Engineer: The target is a bacterial S4 domain protein: MEKLAVQIETEYITLTNLLKYAGVVMSGGQAHELIEAGFVSLNGQTVLEKRKKIRAGDEVTVKGMAAITVSNEN

The starting antibody Fv is: VH: QVQLVQSGAEVKKPGASVKVSCKASGYTFTGHAINWVRQAPGQGLEWMGWIYPSNGGTNYAQKVQGRVTMTADTSTSTAYMDLRSLRSDDTAVYYCARRSLIRDSIVLDVWGQGTTVTVSS VL: DIVMTQTPLSLSVTPGQPASISCKSSQSLLEDDGENYLYWYLQKPGQPPQLLIYKASNRASGVPDRFSGSGSGTDFTLKISRVEAEDVGIYYCMQGFELPYTFGQGTKVEIK

This is the structural model for those sequences.
């Protein structure tokens, strides 16, 4: 399982785009499949919302693939 | 200011290797993937892949899979692209570019100046 | 891979006149969020590429409002309402819908 750090300059990134941006998936369709299968957690809680807003301070875990920490670009 | 500065031009023979460097400054190097994009003479831009400096994770375009290695040295904030078994159709300008976000949009926002690699016999 | 096709490949424009560049993709770039993952870059002479337009129609910070992007699905257009000398260079469209990222061939814009 890979650990990834992602910095954002904006208030949020959507979950689908976070998974694309972090390189966990190659397309929105692949992200959709993982989210719908229940493989994605936000701060320890399973998330099924494809467009969930992810903000600085959040941790997103993709089961068996990655743990993504999100922070502000400072 | 955010800046990517690349190594100088290279002339190589078929079968050799080339390693291009990309030194980053003005931002947190580990927070952004570095993408490599090349442009052959008279051709469009071709995405080659990226490296995430925070964990060394890579994604390579299928066309160069098996011949390319992308690495990053976080102590010097420098990304590297090593292309092996060079062919004449690898002649191109090679760019590094920072992957970033603008309003939930994935962009290549800062580019290096380019490195010309010429492969000729 | 998604093929991006630009037309024309070259433009000569009188200063102050409009310019229009077409970009067509081999498949739709429209996602289920209602956004088109299509981008425009400009490479001025002797400079690296710079972002002009993201998600088909949004100007990047600092880009003059004479630049506008439009289109959806497979057909996209970049318009420059009044071309200025600083606008010369090669314009590229790029799709960010899926990996691998792919670019158009480029459109060279010159002042005559």
């Amino acid at each position: 399982m890979e650990k990834l750090a992602v910095q954002i300059e904006t208030e949020y990134i959507t979950l689908t785009n976070l998974l694309k941006y972090a390189g966990v998936v190659m397309s929105g369709g692949q992200a959709h499949e993982l989210i719908e299968a229940g493989f994605v957690s936000l701060n320890g809680q399973t998330v099924l919302e494809k467009r969930k807003k992810i903000r600085a301070g959040d941790e997103v875990t993709v089961k068996g693939m990655a743990a993504i920490t999100v922070s502000n670009e400072n | 200011q955010v800046q990517l500065v690349q190594s100088g031009a290279e002339v190589k023979k078929p079968g050799a290797s080339v390693k291009v460097s990309c030194k980053a400054s003005g931002y947190t190097f580990t927070g952004h993937a570095i993408n490599w994009v090349r442009q052959a003479p008279g051709q469009g831009l071709e995405w080659m892949g990226w490296i995430y400096p925070s964990n060394g994770g890579t994604n390579y375009a299928q066309k160069v899979q098996g011949r390319v290695t992308m690495t990053a040295d976080t102590s010097t904030s420098t990304a590297y692209m090593d292309l092996r078994s060079l062919r004449s159709d690898d002649t191109a300008v090679y760019y590094c570019a920072r992957r970033s976000l603008i309003r939930d949009s994935i962009v290549l926002d800062v580019w290096g100046q380019g490195t010309t690699v010429t492969v000729s016999s | 891979d998604i093929v991006m096709t630009q037309t024309p490949l070259s433009l000569s424009v009188t200063p102050g006149q409009p310019a229009s560049i077409s970009c067509k993709s081999s498949q739709s770039l429209l996602e289920d969020d209602g956004e088109n993952y299509l981008y425009w870059y400009l490479q001025k002479p002797g400079q690296p590429p710079q972002l002009l337009i993201y998600k088909a129609s949004n100007r990047a910070s600092g880009v003059p409002d004479r630049f506008s992007g439009s289109g959806s699905g497979t057909d996209f257009t970049l318009k420059i309402s009044r071309v200025e000398a600083e606008d010369v260079g090669i314009y590229y469209c790029m799709q960010g819908f899926e990996l691998p990222y792919t670019f158009g061939q480029g459109t060279k814009v010159e002042i005559k």

Analyst: Every structure and outcome here, however plausible, is predicted rather than measured.

Engineer: Numbering each chain sequentially, the first step is heavy Y52I. How does it fare?

Analyst: It is superior to the start by the score and becomes the running best. The tyrosine in CDR-H2 rests against target A22, which the smaller isoleucine only grazes. Elsewhere, light E31 gains a salt bridge to target R51, and light D32 loses one to target K50. The ring seems dispensable, though these contacts do not clearly explain the gain.

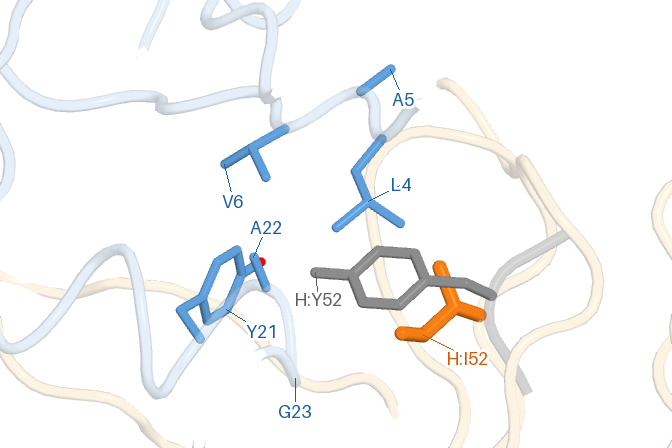
Heavy Y52I near target A22 and G23, with the old side chain gray, the new one orange and target residues blue. Here and below, any dashes link polar atoms that lie close in one sampled model; the text counts only contacts that most of the models share.

Engineer: What about heavy I106H?

Analyst: By the score, it is far inferior to the running best. This CDR-H3 isoleucine lies against target K20 and Y21. Histidine cannot be placed reliably, so its contacts are unknown, but a polar ring may be a poor partner for the lysine's hydrocarbon stem and the tyrosine.

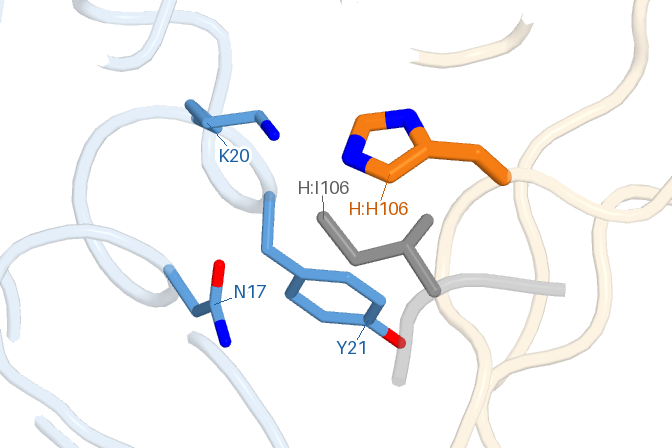
Heavy I106H with target N17, K20 and Y21.

Engineer: And heavy R99E?

Analyst: The score is about level, so arginine stays. Both residues at this CDR-H3 position contact target Y21 and hydrogen-bond to it through their own backbone. Glutamate gives up arginine's bond to the Y21 backbone, while light D32 regains its bridge to target K50. Positive charge appears unnecessary here.

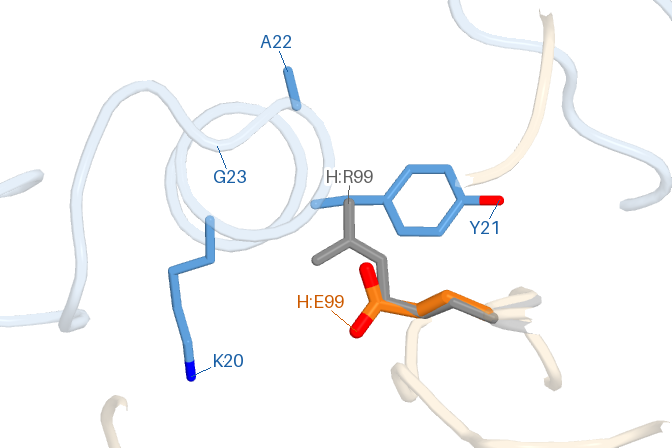
Heavy R99E beside target K20 and Y21.

Engineer: What does light Y37F do?

Analyst: That mutation is far inferior by the score and is dropped. The CDR-L1 tyrosine sits against target N17 and hydrogen-bonds to target N17 and R51. Phenylalanine, lacking the hydroxyl, only brushes target N17 and K20. Light E31 also loses its bridge to target R51, and the light G96 backbone its bond to target K20. The hydroxyl probably anchors a wider polar network.

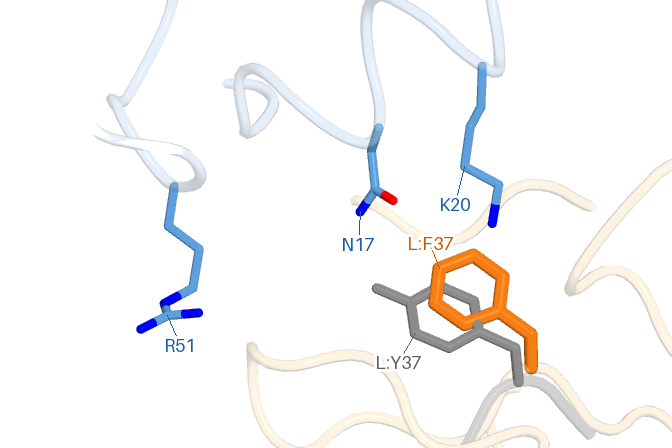
Light Y37F with target N17, K20 and R51.

Engineer: How does light D33Y compare?

Analyst: It is inferior by the score, leaving the running best unchanged. The CDR-L1 aspartate both touches target R51 and pairs with its charge, whereas tyrosine only touches it. Light E31 and D32 lose their bridges to that arginine too, and a new one from light E35 apparently does not compensate.

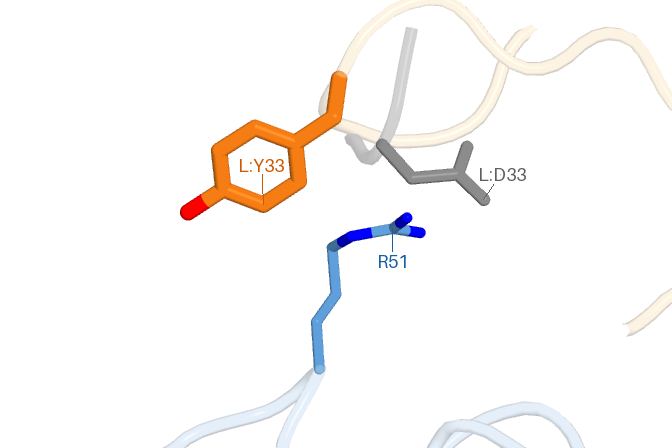
Light D33Y beside target R51.

Engineer: The next step is heavy R99L. What happens?

Analyst: Leucine is superior by the score and joins heavy Y52I in the running best. It stays against target Y21 while shedding arginine's hydrogen bonds to that residue, and a backbone hydrogen bond appears between heavy G31 and target Q7. Since reversing the charge makes little difference, I infer that this position mainly benefits from nonpolar contact with the ring.

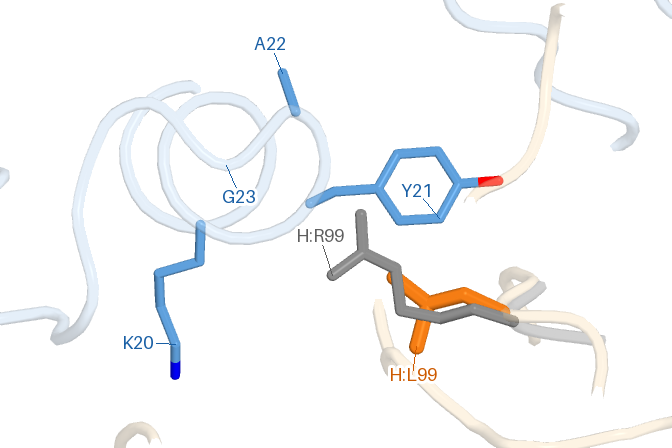
Heavy R99L with target K20, Y21 and A22.

Engineer: What comes of heavy N55D?

Analyst: The result is inferior by the score, so asparagine remains. Either side chain in CDR-H2 contacts target L4, but aspartate brings a negative charge near target E2. That repulsion likely outweighs the added contact of heavy H32 with target E73 and a bond from the heavy L99 backbone to target Y21.

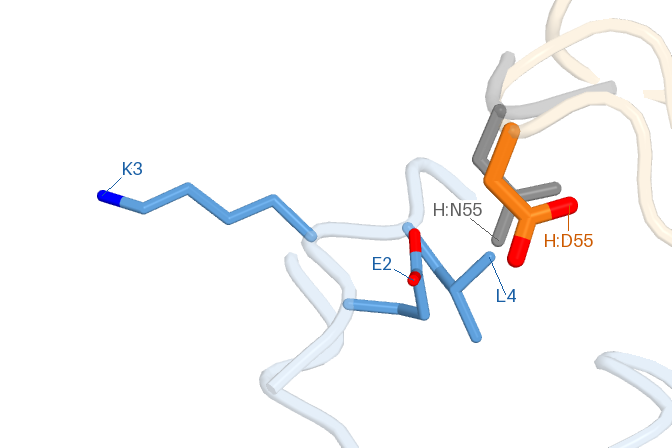
Heavy N55D near target E2 and L4.

Engineer: And light E31D?

Analyst: It is far inferior by the score and is not kept. In the running best, this CDR-L1 glutamate forms a salt bridge with target K20. Aspartate, one carbon shorter, loses it and merely skims target G28 and H32. The bond between heavy G31 and target Q7 also disappears. The same charge seems of little use without the reach.

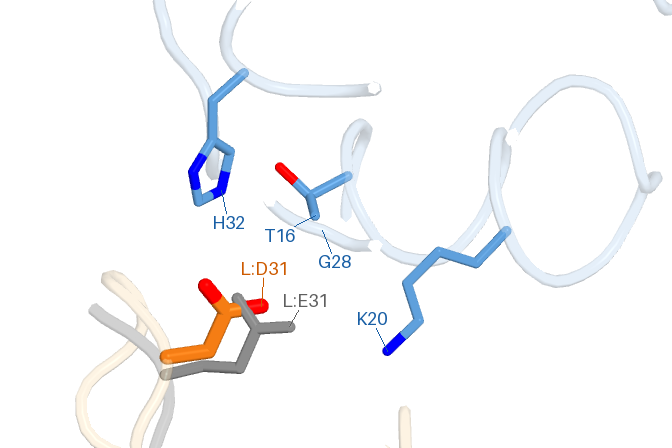
Light E31D with target K20, G28 and H32.

Engineer: How does heavy L101K turn out?

Analyst: Lysine is far inferior by the score, and leucine stays. The CDR-H3 leucine nestles among target I8, I13 and Y21. Lysine retains those neighbours and adds a salt bridge to target E9 and a hydrogen bond to the target Q7 backbone, while heavy G31 switches its bond from target Q7 to Y21. Moving a charge out of water into this hydrophobic patch probably costs more than the new bonds repay.

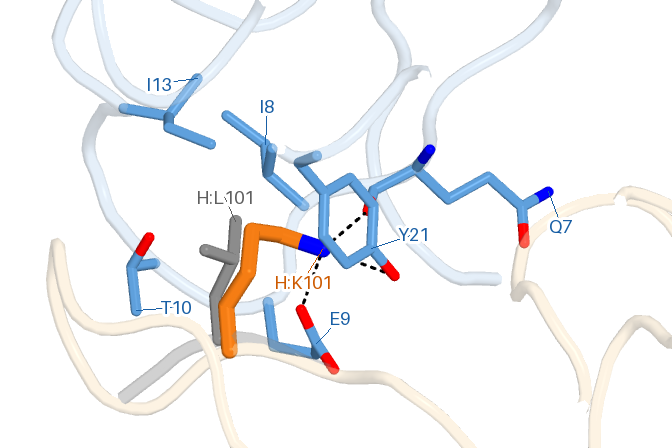
Heavy L101K among target I8, E9, I13 and Y21.

Engineer: What about heavy H32N?

Analyst: This step is far inferior by the score and is set aside. The CDR-H1 histidine leans on target Q7 and hydrogen-bonds to target Y21 and E73. Asparagine retains only the Y21 bond, and heavy G31 loses its link to target Q7. Although hydrogen bonds form elsewhere, the smaller side chain seems unable to span this site.

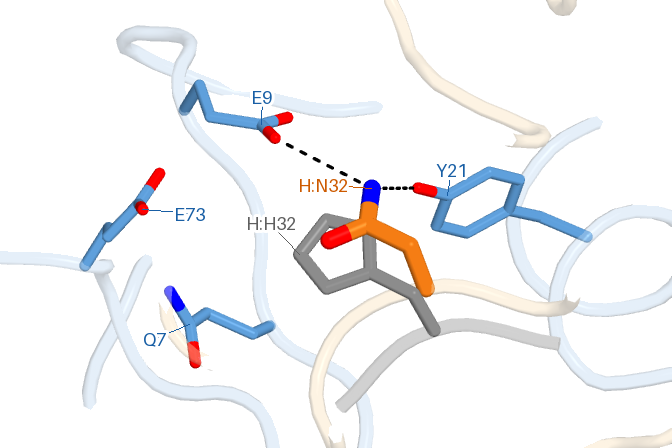
Heavy H32N with target Q7, Y21 and E73.

Engineer: And heavy H32W at the same position?

Analyst: By the score it too is far inferior, so histidine remains. The prediction gives no dependable placement to compare with histidine's contacts to target Q7, Y21 and E73. Tryptophan may be too bulky, and it lacks histidine's second ring nitrogen, but either explanation is tentative.

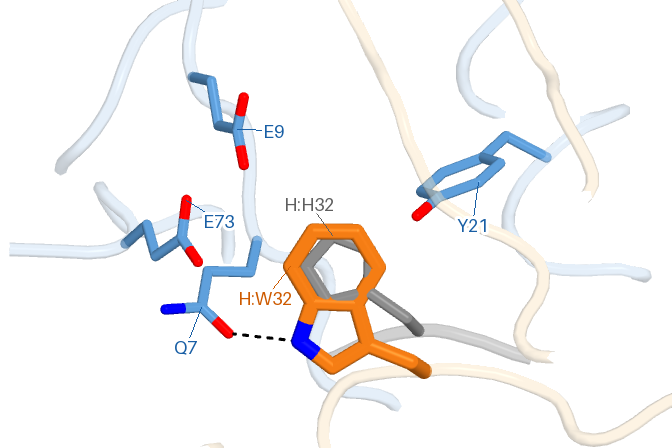
Heavy H32W near target Q7, Y21 and E73.

Engineer: What does heavy S100R do?

Analyst: It roughly ties with the running best and is not carried forward. The CDR-H3 serine hardly reaches target Y21, while arginine forms a salt bridge with target E9. Light Y37 gains a bond to target R51, but heavy G31 loses its bond to target Q7, and heavy D104 its contact with target I13. The gains and losses may simply cancel.

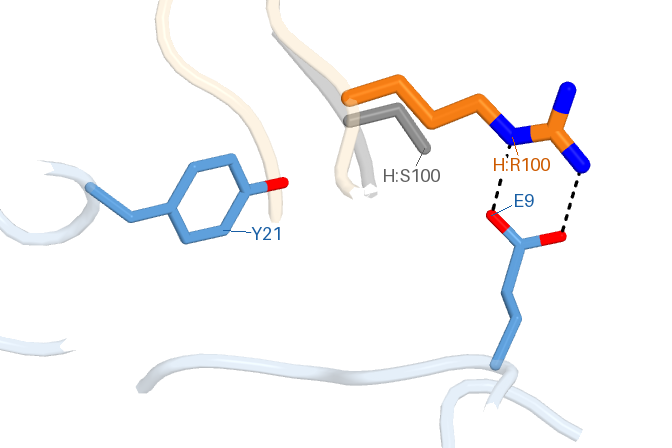
Heavy S100R with target E9 and Y21.

Engineer: How does light D33Y fare now that heavy R99L is present?

Analyst: Here it is far inferior by the score, and is dropped again. Both side chains lie against target R51, so the visible changes are elsewhere. Light E35 gains a bridge to that arginine, but light E31 loses its bridge to target K20, and heavy G31 its bond to target Q7. In both backgrounds, tyrosine seems to unsettle the acidic loop's charge pairing.

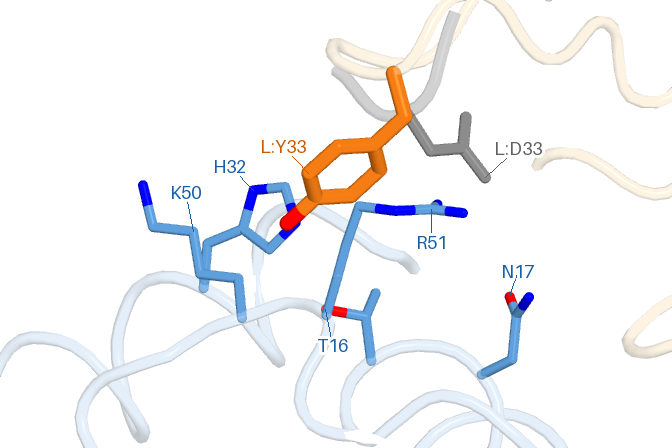
Light D33Y near target N17, K50 and R51.

Engineer: What happens with heavy L101V?

Analyst: Valine is superior by the score and enters the running best. It keeps leucine's contacts with target I13 and Y21 but no longer reaches target I8, and heavy D104 loses contact with target I13. Those losses do not explain the gain. Perhaps a compact nonpolar side chain fits with less strain, while avoiding the charge that lysine brings.

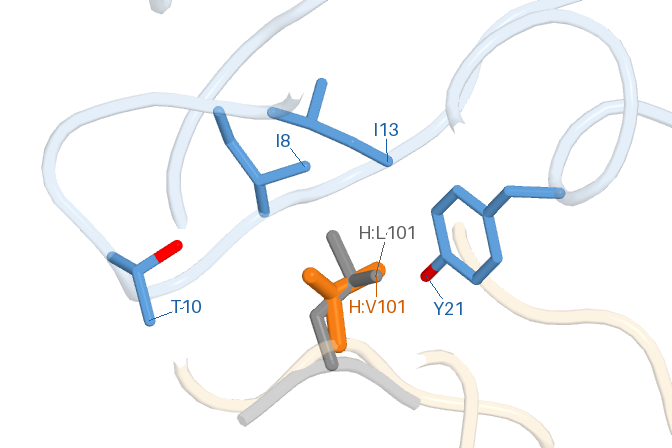
Heavy L101V among target I8, I13 and Y21.

Engineer: And heavy S54D?

Analyst: That mutation is inferior by the score, so serine stays. Both residues hydrogen-bond from CDR-H2 to the backbone of target A5. Aspartate also contacts target L4, but heavy N55 loses that contact. Farther away, heavy H32 bonds to target E73, and target E9 gains a bridge to heavy R98 while nearing the like-charged heavy D109. These mixed changes offer no single clear cause.

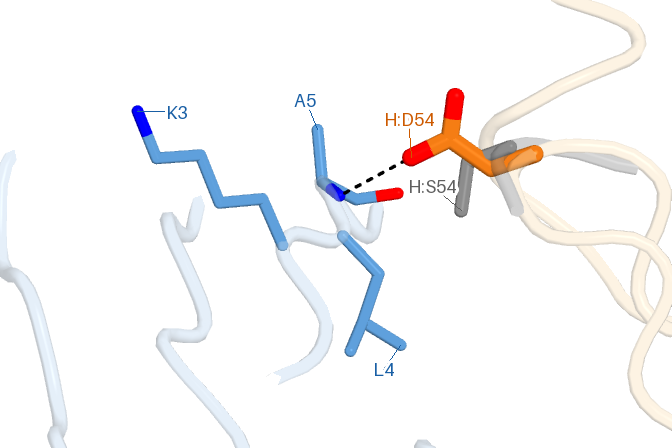
Heavy S54D beside target K3, L4 and A5.

Engineer: Which design ranks highest overall?

Analyst: The one carrying heavy Y52I, R99L and L101V. It is far superior to the start by the score, and its interface is predicted with confidence. Its sequence is: VH: QVQLVQSGAEVKKPGASVKVSCKASGYTFTGHAINWVRQAPGQGLEWMGWIIPSNGGTNYAQKVQGRVTMTADTSTSTAYMDLRSLRSDDTAVYYCARLSVIRDSIVLDVWGQGTTVTVSS VL: DIVMTQTPLSLSVTPGQPASISCKSSQSLLEDDGENYLYWYLQKPGQPPQLLIYKASNRASGVPDRFSGSGSGTDFTLKISRVEAEDVGIYYCMQGFELPYTFGQGTKVEIK

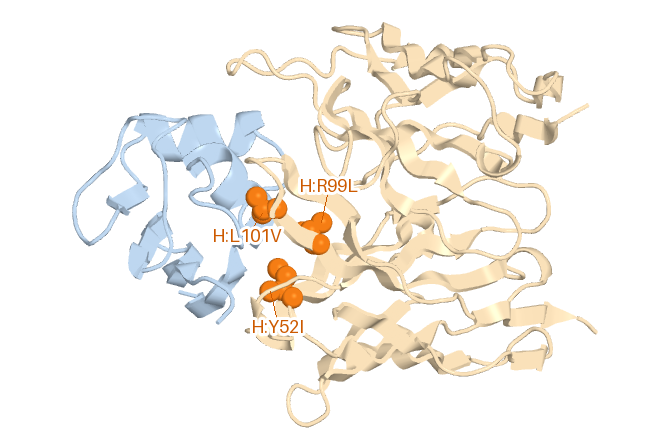
The whole final complex, with the target pale blue, the binder pale orange and the side chains of heavy Y52I, R99L and L101V as orange spheres.

Engineer: What does this target want from a binder?

Analyst: The predictions favor nonpolar side chains around target Y21: leucine at heavy 99, valine at heavy 101, which also meets target I13, and isoleucine at heavy 106. Near target A22, they prefer isoleucine to tyrosine at heavy 52.

Around that core, they favor specific polar partners: histidine at heavy 32 for target Q7 and Y21, a tyrosine hydroxyl at light 37 for target N17, and acidic residues at light 31 to 33 for target K20 and R51, with glutamate's length at light 31. Heavy D104 also bonds to target T14 and N17, and the CDR-L3 backbone to target K20 and M26, though no mutation tests those positions.

They disfavor lysine at heavy 101, histidine at heavy 106, asparagine or tryptophan at heavy 32, and aspartate at heavy 54 or 55. On the light chain, they argue against shortening E31, replacing D33 with tyrosine or removing the Y37 hydroxyl. An added salt bridge to target E9 is not enough by itself to improve predicted binding.